Side-chain changes in a minibinder against SsrA-binding protein

The target, SsrA-binding protein from Pseudomonadota: MSIIDNRKAYHDYFIEEKYEAGLVLEGWEVKAIRAGRANIKEAYIIVRGEEIFILGMHITPLASASTHIRTDPTRTRKLLLHGAEIARLIGKVERAGFTLVPLDLHYAKGRVKAEIGLAKGKKQYDKREDEKKRDWEREKQRLMRVKA

The starting binder, 69 residues long: PELTEEEFAEIVRKILKYLDLDNYNAALRAVDRELAQLPASVRRWKARNPARAQEIMERGYGEERRRRQ

Predicted starting complex, target first:
């Protein structure tokens, strides 16, 4: 049962493989997700050590959340996968140029799960990036000349 | 003159503005490559402040990614 899809991910990336992951969530986050208060449009996934995390996932607390509970909407959240899956994904990310992208949140057996994709970005030309690159090259040349 | 943290952060932000951000690890490695080409004051600050530099790079990535949405 779907909660939210990251449609932009399918537009921006070639998805090679998909994996289901659990999430380490606090009680207020579970309640907020069930109320439709999660947004994964700005979310991204990192590997840190032998662990995998989702960052930039926004969960808006419910008004009923206690004021003495820390409710950081964008806290870093750990993803839960089998050890063999983690090892495989880390290898692909580190050695084969892949990245990990969040594809959706959904329910599985009453629990909130994420689908994540092993992906490569679709390259698109963008004139704004060319102009920014030229701006950086000018600034870099300036820094090289004035810093001894 | 000694580089300030704010100056380092601004340099990182400028680098990130032109990078492909689709792959987090590739983007951070590209930032490292650009920083390595800069004057010794920049490289020295990073070497003396490795945890701060990493935090600035990671935060900058998230900020630029959000800006592009």

The site had two parts. On one side, a target helix presented W136 and L143 among charged neighbours, and the binder covered them with I11, I15, Y18, L38 and P39. Binder K14 and E34 formed salt bridges there with target E139 and K140. On the other side, target strands and loops displayed Y44, I46, R48 and T99, which met binder N23, Y24 and the fourth helix. Every structure and every effect on binding described here was computed rather than measured.

Each variant was compared with the parent sequence, meaning the best design at that point.

1. Y24M replaced a tyrosine in the binder's second helix that lay against target Y44 and I46. The prediction was a large impairment of binding. The variant could not be placed on the target with confidence, so there were no new contacts to inspect. A flexible methionine may have offered the strand a less well defined surface.

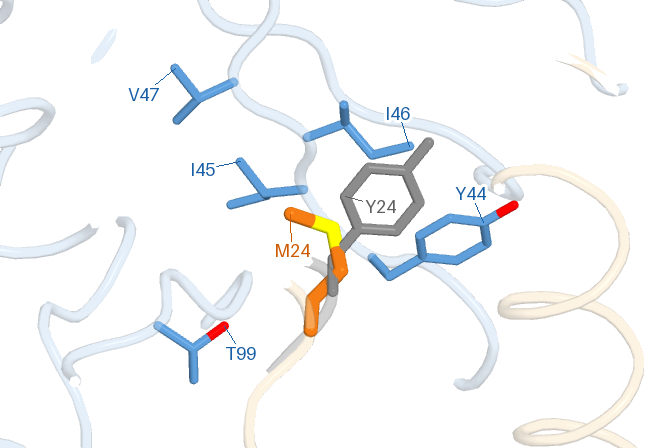
Binder Y24M is shown beside target Y44 and I46, with the old side chain gray, the new one orange and target residues blue. In every panel, a dashed line is a polar contact in that particular model; the text follows the consensus of the predictions, so the two can differ.

2. Y24F removed the hydroxyl from the same tyrosine, while L38Y enlarged a loop leucine that touched target W136 and K140. This variant was predicted to be a much weaker binder than the parent sequence, and it had no reliable docked position. The missing hydroxyl or crowding at the target helix could have been responsible, but the two cannot be separated here.

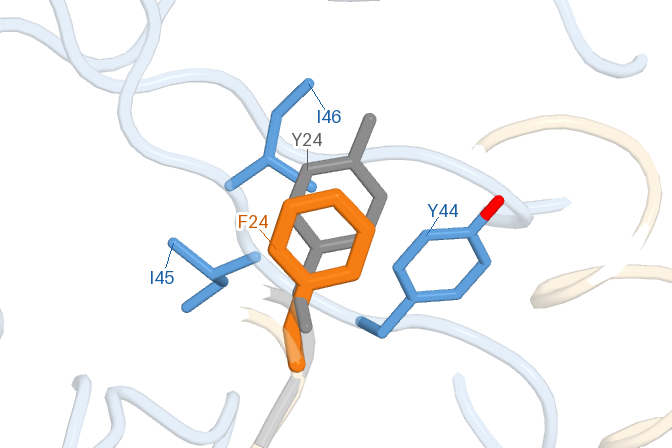
Binder Y24F is shown with target Y44, I45 and I46.

3. N25G removed a side chain that only grazed target V93, and Y61N replaced a fourth-helix ring resting on target Y44. The computed outcome for engagement of the target was a large loss, with the binder's placement left uncertain. Glycine can destabilize a helix, and asparagine offers less packing surface than tyrosine, so either change might have contributed.

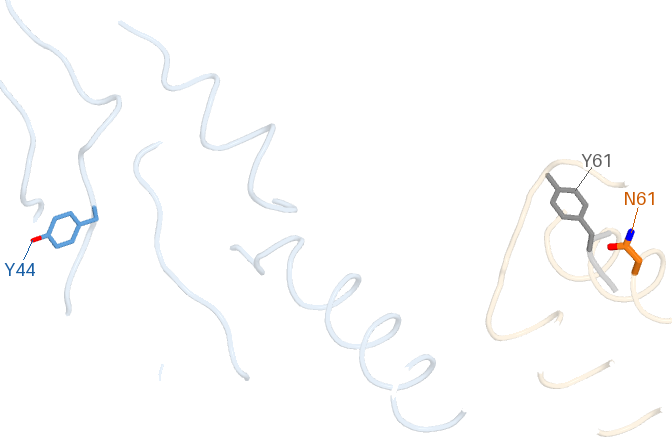
Binder Y61N is shown next to target Y44.

4. N23K changed a loop asparagine that hydrogen-bonded to the backbone of target G97 and F98 and lay against T99. The binder's modelled hold loosened sharply, and no dependable complex emerged. A short amide can both donate and accept hydrogen bonds close to a backbone, and the long, charged lysine probably could not reproduce that fit.

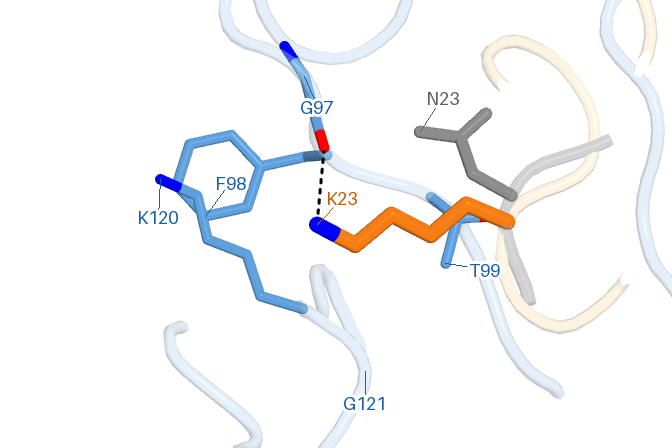
Binder N23K is shown with target G97, F98 and T99.

5. G62I put a branched side chain on a fourth-helix glycine that just brushed target Y44. Predicted binding strength was far lower than for the parent sequence. Without a trustworthy structure the reason is an inference, but the helix may have passed too close to the target ring to leave room for isoleucine.

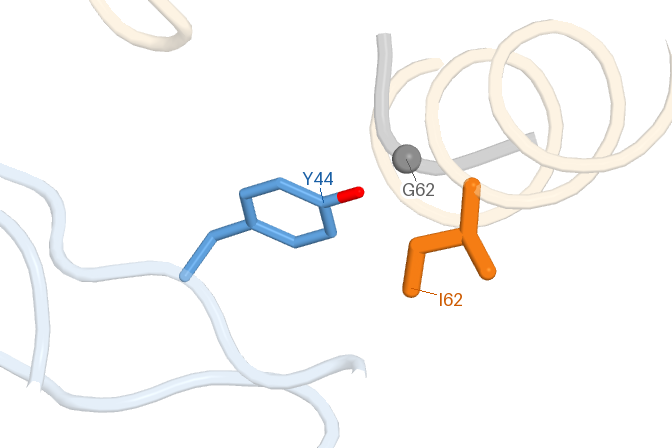
Binder G62I is shown beside target Y44.

6. Y24P exchanged the tyrosine lying on target Y44 and I46 for proline. The variant's predicted affinity came out far ahead, and it became the parent sequence. Proline kept both contacts, and neighbouring binder N25 now hydrogen-bonded to the backbone of target I45 and V47 and leaned on I46. In exchange, binder D22 lost its packing with target Y13, binder N23 its bond to target G97, and binder R65 its contact with target Y44. Proline suits the first turn of a helix, and its compact, rigid ring plausibly let the adjacent asparagine settle against the strand.

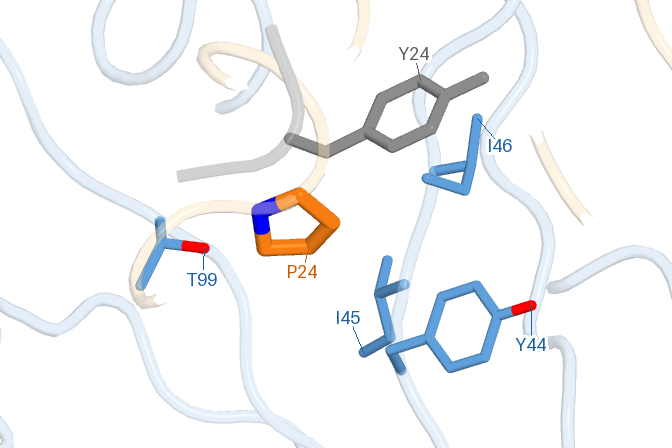
Binder Y24P is shown with target Y44, I45, I46 and T99.

7. Y61F took the hydroxyl off the binder ring that rested on target Y44. An improvement in binding was predicted, and the change was carried forward. Phenylalanine stayed on target Y44, although binder P24 lost touch with target I46. The ring appeared to be the useful part of this residue, and dropping the hydroxyl may have reduced the cost of shielding it from water.

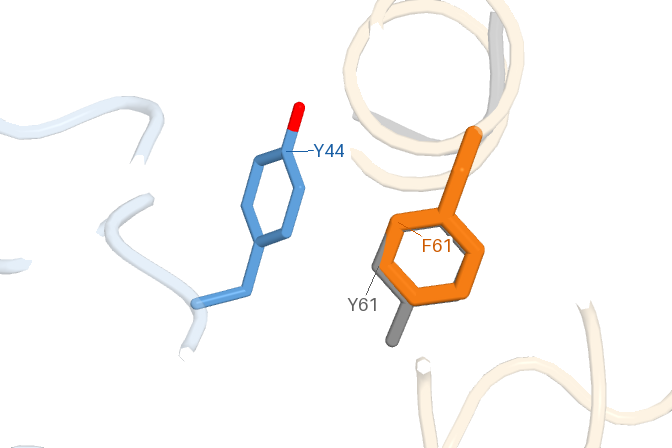
Binder Y61F is shown against target Y44.

8. R65Q shortened a fourth-helix arginine that, in the parent sequence, hydrogen-bonded to the backbone of target A43. The variant was modelled as neither appreciably stronger nor weaker and was not kept. Glutamine only skimmed target E42 and Y44, and binder R66 lost its salt bridge to target E42. These polar links were perhaps worth little because water could replace them.

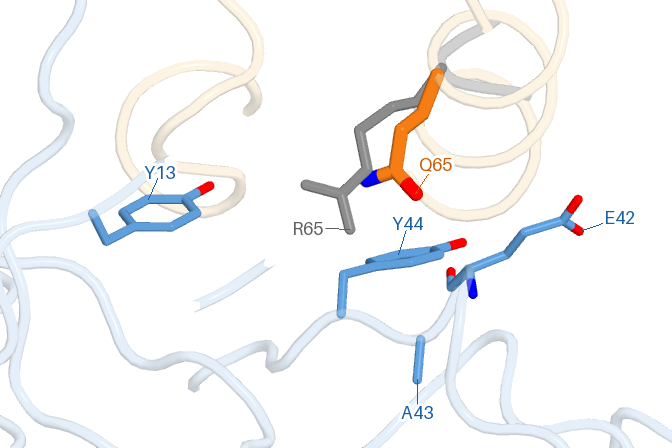
Binder R65Q is shown with target E42, A43 and Y44.

9. Y18R replaced a first-helix ring lying across target K132, D135 and W136, and P39Y replaced a loop proline touching target M144 and K147. The result for predicted binding was a large loss. Binder R18 retained only the contact with target W136, whereas Y39 spread along target residues 143 to 147 and hydrogen-bonded to their backbone. Those additions did not rescue the pair. Lost aromatic packing, a positive charge near target lysines and a less rigid loop are all possible causes.

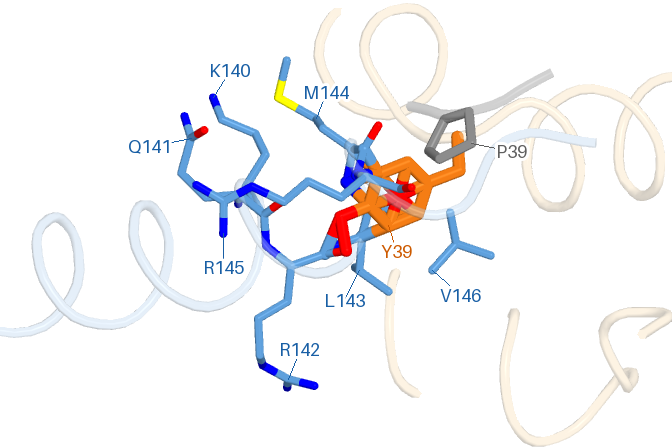
Binder P39Y is shown with target L143, M144, R145 and V146.

10. E7Y changed a first-helix glutamate at the fringe of target K147, and P24F changed the proline on target Y44. The computed hold on the target loosened greatly. Binder Y7 bonded to target R142 and touched L143, binder F24 covered target Y44 and I46, and binder N23 regained its bond to target G97. However, binder N25 lost its hydrogen bonds to target I45 and V47. A large ring at position 24 may have held the asparagine off the strand, as the original tyrosine seemed to do, though E7Y could share the blame.

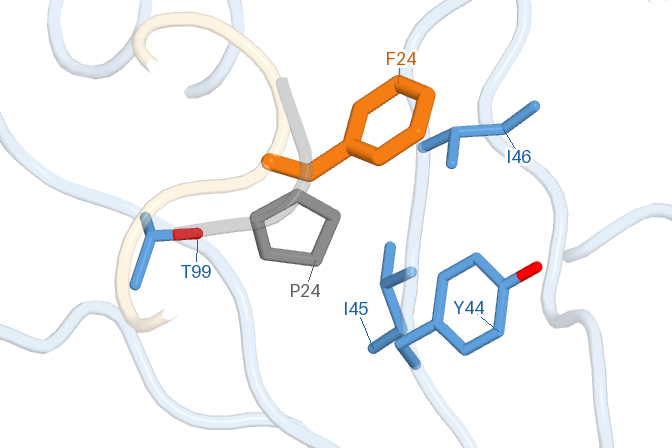
Binder P24F is shown with target Y44, I45 and I46.

11. P24R and N25K together replaced the proline on target Y44 and the asparagine that bonded to target I45 and V47 while nestling among I46, V47 and V93. Expected binding strength was far below that of the parent sequence, and no convincing arrangement of the complex was found. Two long cations probably made a poor match for a patch of exposed backbone and hydrophobic side chains.

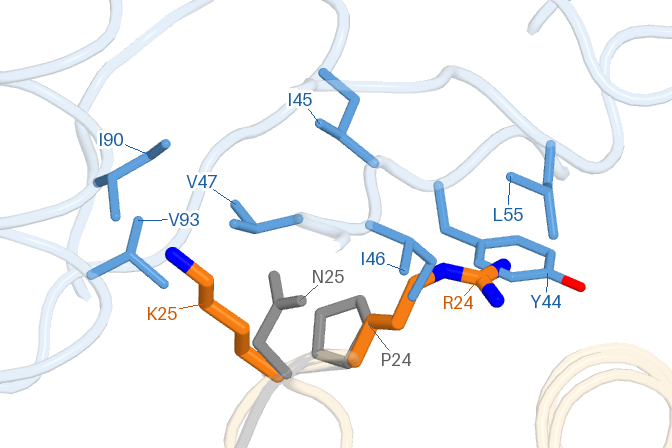
Binder P24R and N25K are laid onto the parent sequence's pose, near target Y44, I45, I46, V47 and V93.

12. K17R altered a first-helix lysine in marginal contact with target K132, and Q37K altered a second-helix glutamine hydrogen-bonded to target K140. Predicted affinity came out about even, so the parent sequence stood. Binder R17 made no lasting contact, and K37 traded the hydrogen bond for a like charge near target K140. Flexible lysines may have been able to keep their charges solvated at little cost.

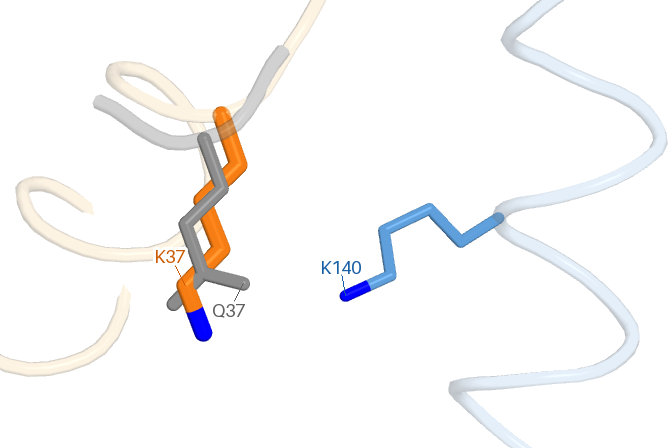
Binder Q37K is shown beside target K140.

13. S41Y enlarged a third-helix serine that scarcely reached target K147. The prediction was an impairment of binding. The tyrosine lay on target V146, and binder P1 picked up contacts with target K147 and A148. These added contacts do not explain the decline.

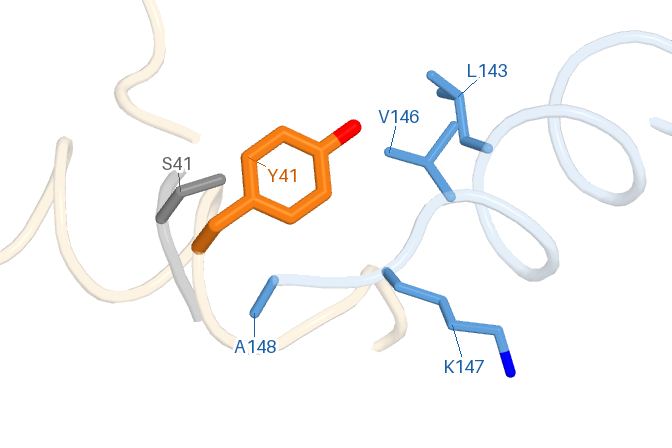
Binder S41Y is shown with target V146, K147 and A148.

14. D20P replaced a loop aspartate that lightly touched target E129, and A30R replaced a second-helix alanine with no persistent target contact. This variant was predicted to be the stronger binder, and both changes entered the parent sequence. Neither new residue engaged the target more than its predecessor. Elsewhere, binder K14 and L38 gained packing with target W136, binder Y18 exchanged target D135 for K133, and binder L28 left target I46. Proline may have stiffened the loop, or the shift toward positive charge may have eased repulsion from acidic target residues such as E129. Neither change was tested alone.

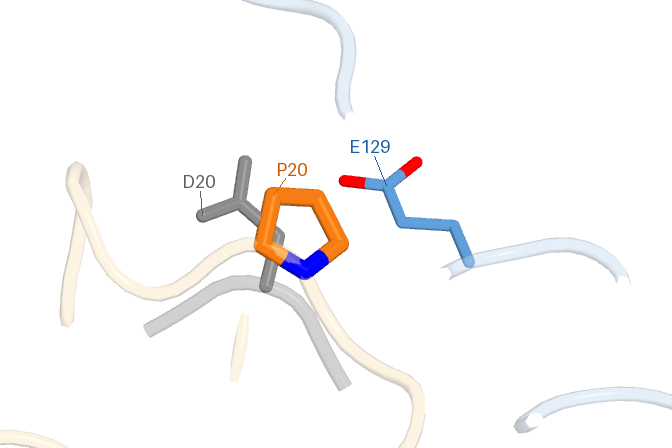
Binder D20P is shown near target E129.

15. N25F substituted an aromatic ring for the asparagine bonded to the backbone of target I45 and V47. The modelled effect on engagement was a loss. Phenylalanine kept the packing with target I46, V47 and V93 and extended it to T99 and L100, but the hydrogen bonds disappeared and binder P24 came off target Y44. The extra hydrophobic surface apparently did not repay the loss of pairing with the strand.

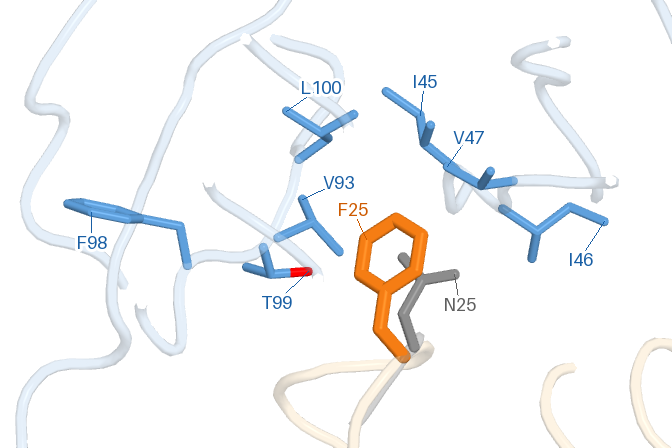
Binder N25F is shown among target I46, V47, V93, T99 and L100.

16. N25D made that same asparagine acidic, and R66P replaced a fourth-helix arginine salt-bridged to target E42. The predicted grip slackened greatly. Aspartate kept a bond to target V47 but lost the one to I45, and proline had no stable target contact. Binder K14 also left target W136, and binder Y18 shifted from target K132 and K133 toward D135 and E139. A carboxylate cannot donate a hydrogen bond as an amide does, and proline late in a helix tends to break it, so both changes were plausible liabilities.

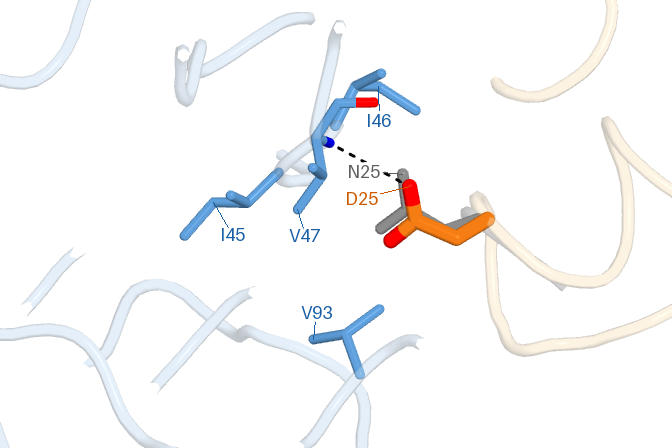
Binder N25D is shown with target I45, I46, V47 and V93.

17. G62A added a methyl group to the glycine whose backbone now hydrogen-bonded to target Y44. Computed binding strength was far lower than for the parent sequence. Alanine made only glancing contact with target Y44, without the hydrogen bond, and binder L38 lost target L143 on the other side of the site. Together with G62I, this suggested that even a small side chain obstructed the helix's close approach.

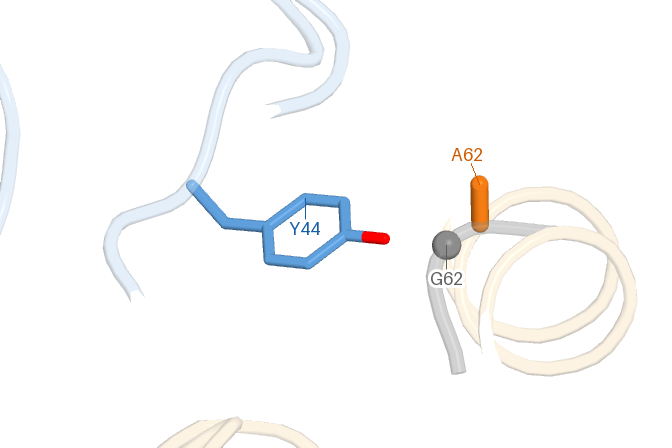
Binder G62A is shown next to target Y44.

The best design was variant 14, which carried D20P, Y24P, A30R and Y61F and was predicted to bind far better than the start.

Its sequence: PELTEEEFAEIVRKILKYLPLDNPNAALRRVDRELAQLPASVRRWKARNPARAQEIMERGFGEERRRRQ

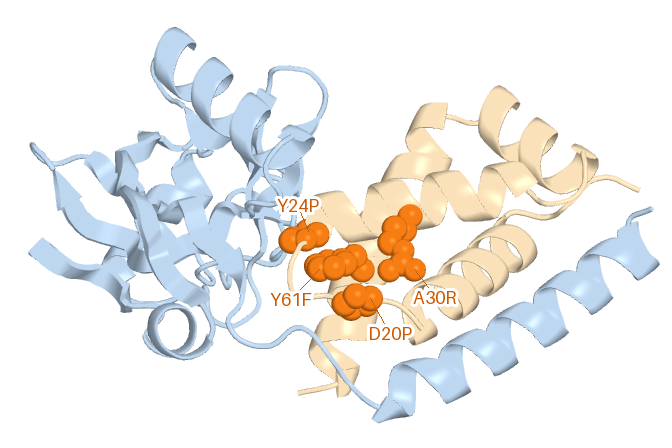
The whole final complex is shown with the target pale blue, the binder pale orange and the side chains that differ from the start as orange spheres.

At the target strand running from Y44 to V47, the predictions favored a close fit. That meant a compact proline at binder position 24, an asparagine at 25 to pair with the backbone of target I45 and V47, and another asparagine at 23 to reach the backbone of target F98. Around target Y44, they favored phenylalanine at binder position 61 and glycine at 62, with binder E58 bridging to target R48 nearby.

At the target helix, the favored design covered W136 and L143 with binder I11, I15, Y18, L38 and P39, flanked by salt bridges from K14 and E34. None of these was varied alone, so their individual importance is less certain. Binder positions 17, 37 and 65 tolerated the polar replacements tried.

The predictions argued against a side chain at binder position 62, lysine at 23, long or bulky residues at 24, and giving up the amide at 25. Variants with added aromatic rings at binder positions 7, 25, 39 or 41 touched more of the target locally, yet all were predicted to bind less well.